# Fitting a two-helix minibinder to a pRiA4b Orf3-like protein

How can a small protein cover oily side chains while accommodating the negative charges beside them? That is the problem posed by this site on a plasmid pRiA4b Orf3-like domain-containing protein from the Terrabacteria group, where loops, strands and helices mix hydrophobic patches with acidic residues. All structures and binding outcomes here are computed predictions rather than measured results.

The target sequence: MPRQTSKGKCFFCNGEFSKSGMTRHLQTCKQRTATADSGRKTGSLLHIAVEGRYEPMYWMHLEAPAEATLIELDGFLRQTWLECCGHLSAFDIGGTSYMSYTEPGFGFDMDDESMHRIQLGDVLAPGEKFSHQYDFGTTTDLRLRTVSAREGAARGEPVKMLARNEPPEIPCNECGQPAIQVCSICSWEGAGWLCAECAQNHECGEEMLLPVVNSPRVGMCAYTG

The starting binder, 63 residues long: MDYDELFRANNLAEMQFYVLGRRIRRSGSMTEEDEAELERLLADAFRYSRLETIYHKRMRREQ

Co-folded model of the target and the binder:
């Protein structure tokens, strides 16, 4: 099925690329790798591509050192795309679930791992595909893959964004003008996208309206970007 | 219900979703009791999601 394609920008060269073009570009972008890091230790940096499982027009590329932890990656995903109300989350890597929180005695068993202290390099390698779920009730589901590894020095935050899709323009379901809000009730039926004018008359009421934001969690729970 | 009660109820439902889903995946089957429990948990999840939305919008208006 054809889907709305989305383009994005490389944060290093400001070039605009399609989703697949960005993956290729990042392998060869000289501005991405040109910065010398005098005095800092170098190590393995993992390039990770992320997208919404059911909303693949939302995508981003990340880089993180192999010694970063799963909880640090989870924190980045929450900060960028997910955090609304402090829900539980999990990675599924190689058939093992790594949980954001475990409580002894509550239905969790020895096969459930904690994200804390698990380093990316211990569980990920180039070619590895894995998943992430945020909110086990009203779930946002992500597909991830480790695209490549390179030697380099990490700078700033452990997880760094390399590129991201431009915000898609979504038409209002009533009039076709760009939507700026979405009804959190109607969104479950694929509707509820509203421009400013149509939002004023929406029958579910203002308290159900959330801003349109550049994330696969748009329109869900209390998520506002 | 107050927000602390909402948060705890929602968190419990999420844990129940996770545990039940894992059991189903490992056993490869879903009983009628499992289906009823999933329906209940899903209805609660939508209810809690709506209450979360209302709560946070009201808190933002107060800021």

Each candidate mutates the reference, meaning the best design so far, and is compared with it.

## 1. Positions 26, 46, 49 and 50

What happens with leucine in place of the binder's Arg26 and Ser49, tryptophan in place of Phe46 and serine in place of Arg50? The candidate ranks far worse, with no reliable pose.

In the reference, Arg26 on helix 1 forms salt bridges with the target's Asp109 and Asp111. On helix 2, Phe46 rests against target Thr138 and Trp188, Ser49 hydrogen-bonds to the backbone of target Cys221, and Arg50 touches target Ile185. Leucine can supply neither charge nor a side-chain hydrogen bond, but no single mutation can be blamed.

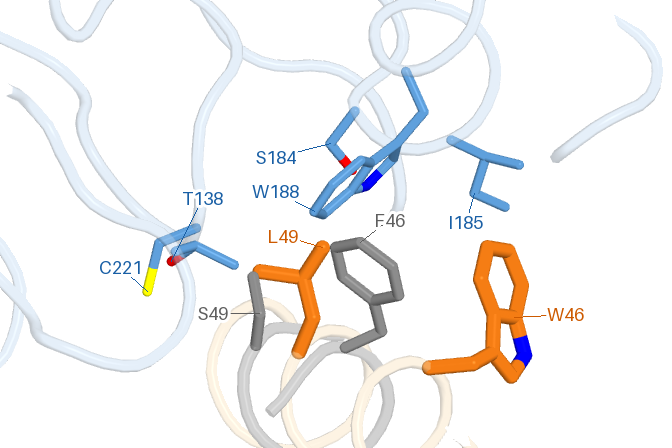
Leucine at 49 and tryptophan at 46 near target Trp188 and Cys221, with old side chains gray, new ones orange and target residues blue. Only one of the repeated predictions is pictured each time, with dashes for its possible hydrogen bonds; the text goes by what most predictions agree on, which may be fewer bonds.

## 2. Position 18

Can leucine serve in place of Tyr18, on the binder's first helix? It is predicted to bind much worse.

Tyrosine packs against the target's Met99, Phe108, Asp112 and Phe136 and hydrogen-bonds to Asp112. Leucine reaches only the phenylalanines, and binder Arg22 loses its salt bridge to target Asp109. The shorter, branched side chain probably underfills a space suited to a ring.

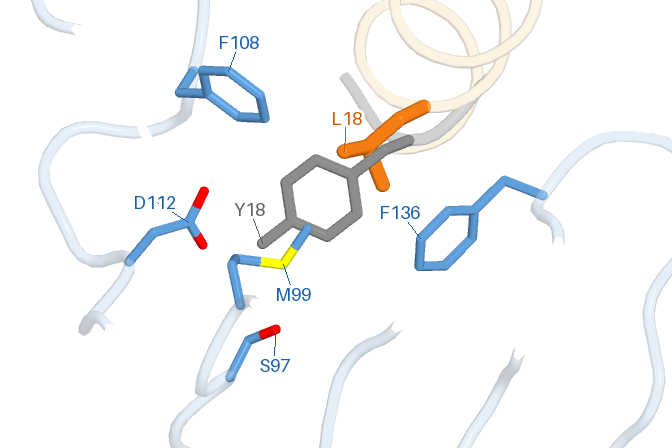
Leucine at 18 with target Met99, Phe108, Asp112 and Phe136.

## 3. Positions 14, 18, 22 and 26

What about arginine in place of the binder's Glu14, histidine in place of Tyr18 and Arg22, and lysine in place of Arg26? The calculation strongly disfavors the set and cannot place the binder confidently.

Glu14 normally hydrogen-bonds to the target's His87 and to the backbone of Leu88 and Phe136, while Arg22 pairs with target Asp109 and Asp112. Reversing one charge and largely removing another plausibly disrupts these anchors along helix 1, though the effects cannot be separated.

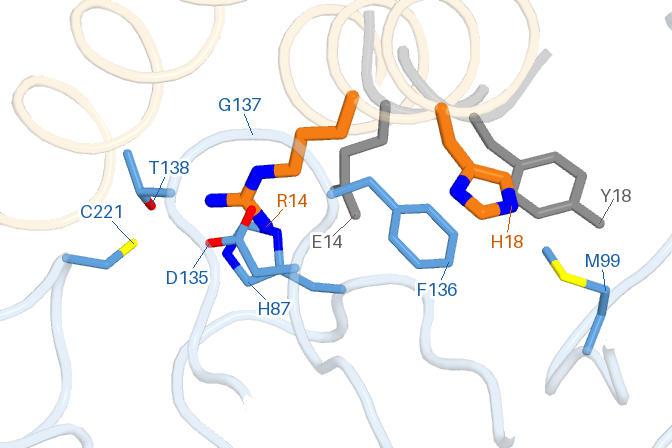
Arginine at 14 and histidine at 18, laid onto the reference pose near target His87, Met99, Asp135 and Phe136.

## 4. Positions 7, 14, 17 and 45

How does the binder fare with tyrosine in place of Phe7, phenylalanine in place of Glu14, asparagine in place of Phe17 and valine in place of Ala45? It ranks far worse, and its position on the target is uncertain.

In the reference, Phe7 only grazes the target, Phe17 covers target Phe136 and Gly137, and Ala45 also meets Gly137. A ring at 14 cannot reproduce glutamate's hydrogen bonds, and asparagine offers little oily surface. Either may contribute.

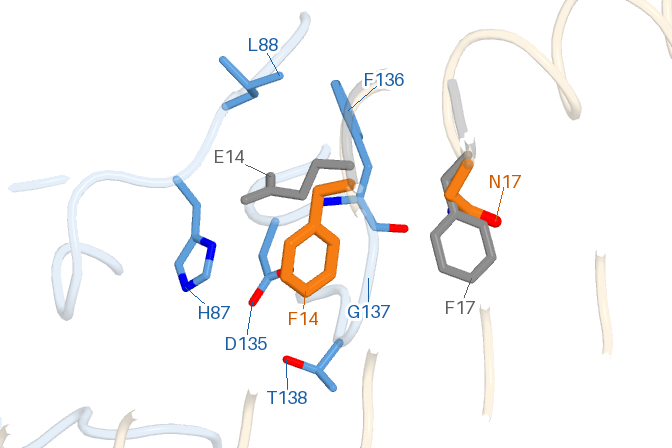
Phenylalanine at 14 and asparagine at 17, laid onto the reference pose near target His87, Leu88, Phe136 and Gly137.

## 5. Position 18

What does phenylalanine do in place of the binder's Tyr18? It is predicted to bind better and becomes the reference.

The ring still packs against the target's Met99, Phe108 and Phe136, although the hydrogen bond to Asp112 is gone. Together with the leucine result, this suggests that the ring is what matters. A hydroxyl must shed water to enter an interface, and its hydrogen bond may not repay that cost here.

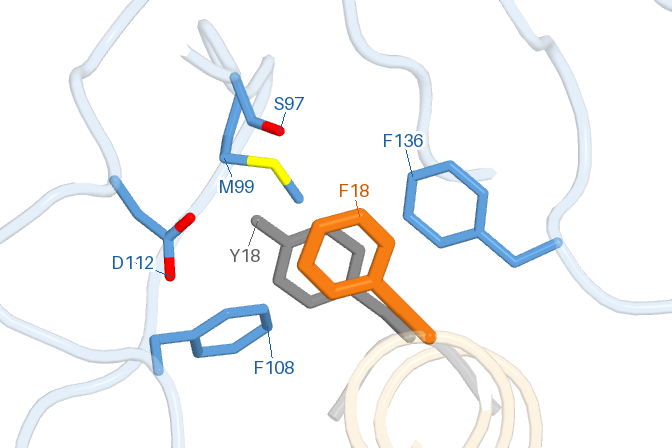
Phenylalanine at 18 with target Met99, Phe108, Asp112 and Phe136.

## 6. Position 7

Would histidine suit the binder in place of Phe7? The calculation disfavors it.

Phenylalanine here lies against the target's Gly86. Histidine keeps that contact and adds a hydrogen bond to the backbone of target Cys85, so the contacts do not explain the setback.

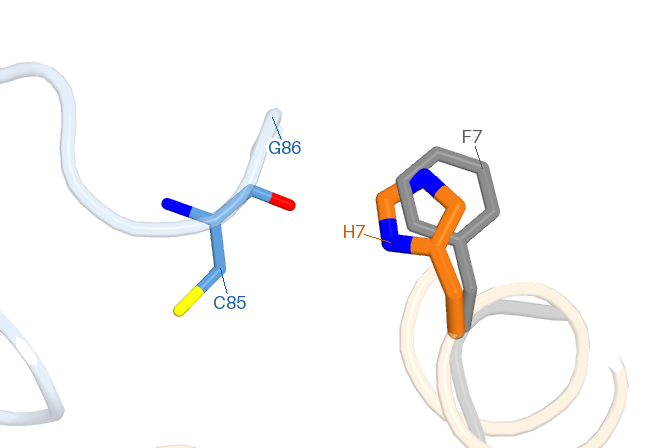
Histidine at 7 beside target Cys85 and Gly86.

## 7. Positions 16, 17, 18 and 54

What follows from tyrosine in place of the binder's Gln16, Phe18 and Ile54, plus valine in place of Phe17? Predicted binding is much worse.

Tyr16 keeps glutamine's contact with target Phe106, and Tyr18 hydrogen-bonds to target Ser97 and Asp112. However, Val17 no longer reaches target Gly137, and Tyr54 trades target Met208 for Glu207. The binder's Arg58 and Arg61 also lose their salt bridges to that glutamate. These losses may add to the cost of undoing the favored mutation at 18.

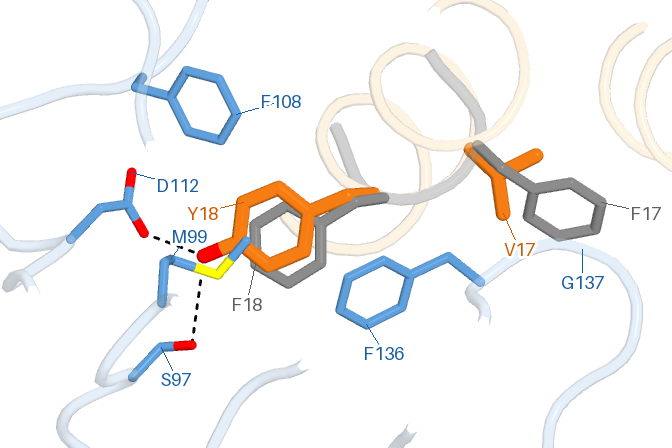
Tyrosine at 18 and valine at 17 near target Ser97, Asp112, Phe136 and Gly137.

## 8. Position 11

Does phenylalanine in place of the binder's Asn11 make a difference? The candidate ranks about the same and is not kept.

Asparagine merely brushes the target's Leu88, whereas the ring packs against it and target Tyr101. Meanwhile, binder Ser49 and Lys57 lose some packing on helix 2, which may cancel the gain.

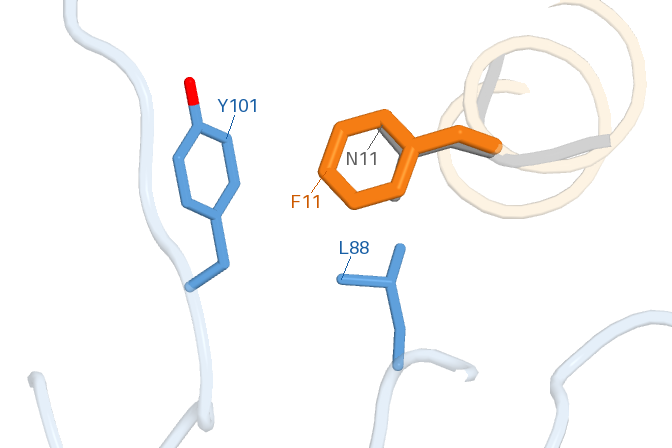
Phenylalanine at 11 with target Leu88 and Tyr101.

## 9. Positions 7, 16, 45 and 60

How about tyrosine in place of the binder's Phe7 and Gln16, valine in place of Ala45 and lysine in place of Arg60? This combination is strongly disfavored by the calculation.

Tyr7 adds a hydrogen bond to the backbone of target Gly86, positions 16 and 45 keep their partners, and neither residue at 60 makes a lasting contact. Yet binder Ser49 loses its hold on target Cys221. The bulkier valine, one turn away, might lift helix 2, though it is not tested alone.

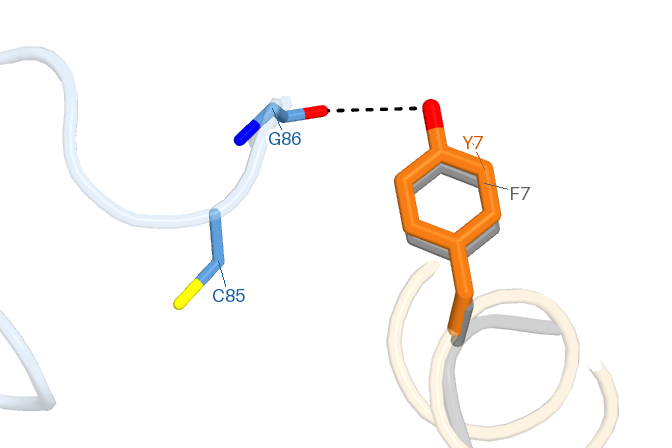
Tyrosine at 7 beside target Cys85 and Gly86.

## 10. Position 15

What is the effect of phenylalanine in place of the binder's Met15? It ranks far worse.

Methionine lies against the target's Phe106 and Phe108. The ring keeps Phe108 but exchanges Phe106 for Leu88. Its helix 1 neighbors Phe17, Phe18 and Val19 lose contact with target Phe136, Phe108 and Gly107, respectively. A rigid ring seems to unseat the helix where a flexible chain fits.

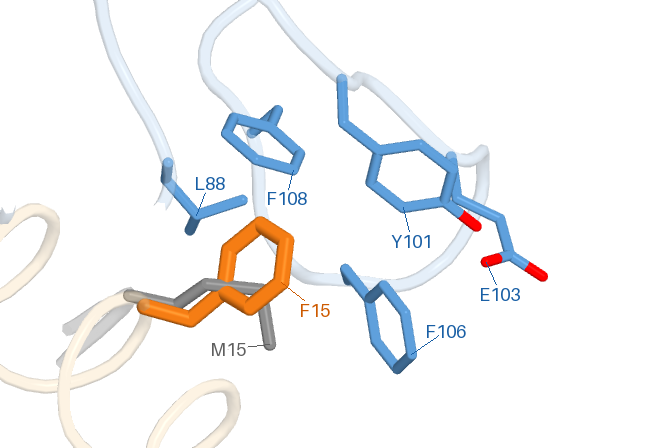
Phenylalanine at 15 among target Leu88, Phe106 and Phe108.

## 11. Position 53

Can methionine work in place of Thr53, on the binder's second helix? The calculation disfavors it by a wide margin.

Threonine packs against target Met208 and hydrogen-bonds to the backbone of target Cys221. Methionine also reaches the target's Ser184, Leu210 and Ala222, but gives up that bond, and binder Arg58 loses its salt bridge to target Glu207. A compact polar anchor appears more useful here than wider packing.

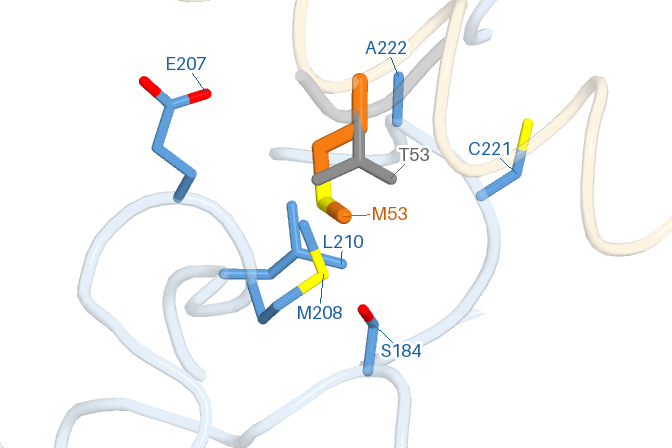
Methionine at 53 among target Ser184, Met208, Leu210, Cys221 and Ala222.

## 12. Positions 7, 17, 52 and 57

What comes of glutamate in place of the binder's Phe7, methionine in place of Phe17, phenylalanine in place of Glu52 and asparagine in place of Lys57? The candidate ranks better, and all four mutations pass into the new reference.

Glu7 makes little contact, and Met17 keeps target Phe136 while losing Gly137. Phe52 adds the target's His87 to the existing contacts with Cys85 and Cys221. Asn57 gives up lysine's bonds to target Glu206, but hydrogen-bonds to the backbone of target Glu207 and Leu209. Covering the cysteines with a ring instead of a charge may help, although the credit belongs to the whole set.

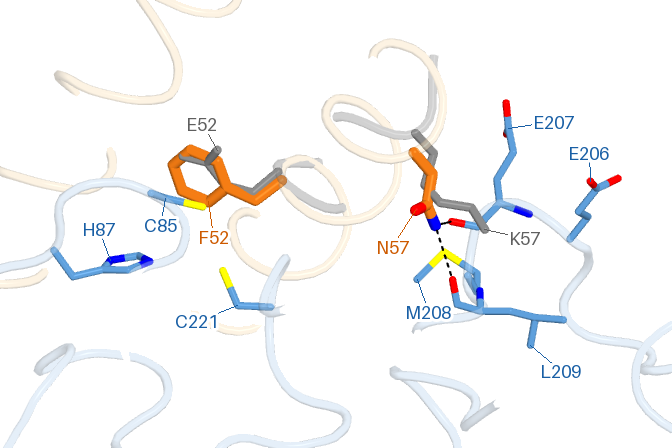
Phenylalanine at 52 and asparagine at 57 with target Cys85, His87, Glu207, Leu209 and Cys221.

## 13. Position 56

Does isoleucine in place of the binder's His56 matter? Predicted binding is essentially unchanged, so histidine stays.

Both side chains rest against the target's Ala222, suggesting that this spot on helix 2 accepts either shape.

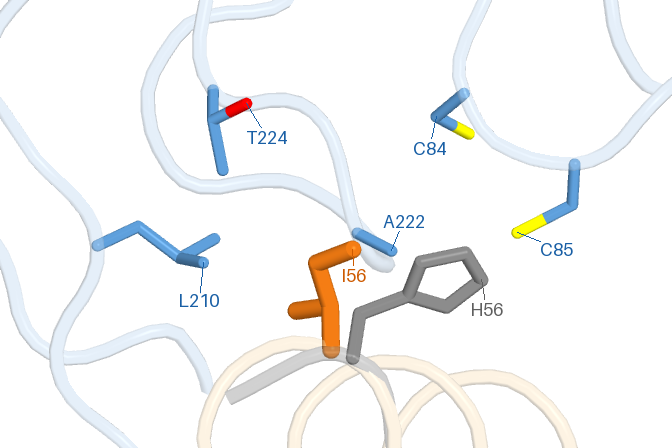
Isoleucine at 56 near target Ala222.

## 14. Positions 18, 45, 52 and 57

What if the binder has tyrosine in place of Phe18, glycine in place of Ala45, asparagine in place of Phe52 and lysine in place of Asn57? It is predicted to bind worse.

Tyr18 hydrogen-bonds to the target's Ser97 and Asp112, and Lys57 restores the salt bridge to target Glu206. But Gly45 scarcely reaches target Gly137, and Asn52 loses target His87. The extra polar bonds apparently do not offset the lost packing, and glycine may also loosen the helix.

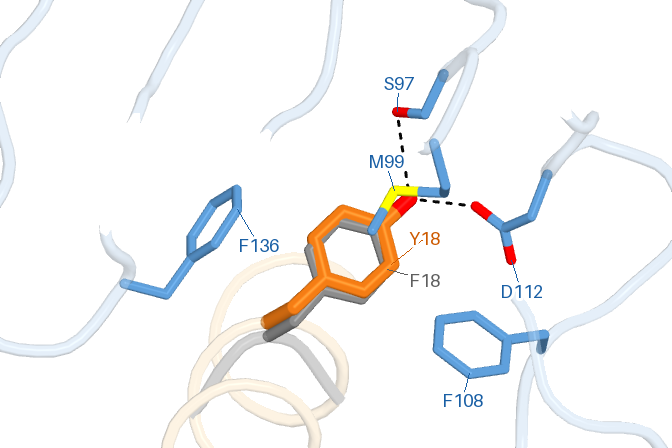
Tyrosine at 18 with target Ser97, Met99, Phe108, Asp112 and Phe136.

## 15. Positions 10, 22, 26 and 52

How do serine in place of the binder's Asn10, asparagine in place of Arg22, lysine in place of Arg26 and tyrosine in place of Phe52 compare? Together they rank worse.

Tyr52 keeps phenylalanine's partners, but Ser10 loses the hydrogen bond to target His87. Neither Asn22 nor Lys26 maintains the salt bridges to the target's aspartate cluster, and nearby packing thins. Weaker anchoring of helix 1 is the likely cause.

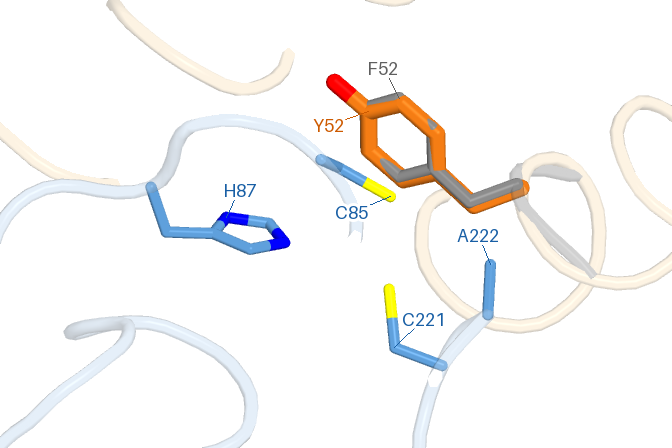
Tyrosine at 52 with target Cys85, His87 and Cys221.

## 16. Position 22

How does lysine perform in place of the binder's Arg22? It ranks about level with the reference, which is retained.

Arginine bonds to the target's Ser97, Asp109 and Asp112, while lysine keeps only the salt bridge to Asp112. A positive charge near that aspartate may be enough.

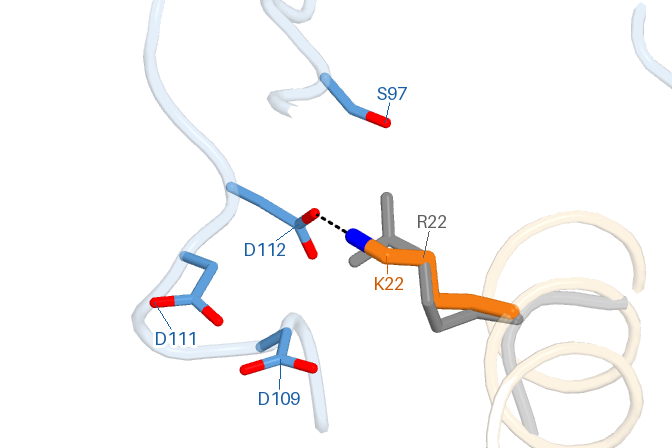
Lysine at 22 with target Ser97, Asp109, Asp111 and Asp112.

## What this target wants

Candidate 12 is the best design overall. It carries Glu7, Met17, Phe18, Phe52 and Asn57, has a confidently modelled interface and is predicted to bind far better than the start.

Its sequence: MDYDELERANNLAEMQMFVLGRRIRRSGSMTEEDEAELERLLADAFRYSRLFTIYHNRMRREQ

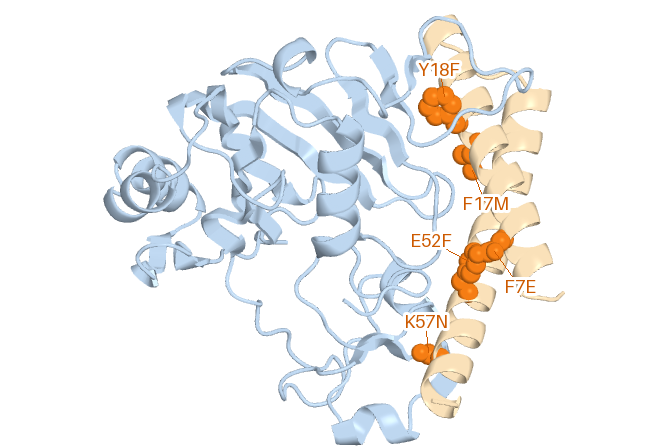
The final complex, with the target pale blue, the binder pale orange and side chains that differ from the start as orange spheres.

On helix 1, the predictions favor phenylalanine at 18 against the target's Met99, Phe108 and Phe136, with flexible methionine at 15. Around this core, they appear to favor Glu14 for its hydrogen bonds and positive charges at 22 and 26 facing the aspartates, although only position 22 is varied alone.

On helix 2, they favor small hydroxyl-bearing threonine at 53, which joins Ser49 in bonding to the backbone of target Cys221. Phe52 over the cysteines and Asn57 against the target backbone are supported only as part of a set. Binder positions 11 and 56 tolerate the replacements tried.

The predictions argue against leucine or tyrosine at 18, phenylalanine at 15, methionine at 53 and histidine at 7. More broadly, they give little reward for added contacts that come at the expense of those already seating each helix.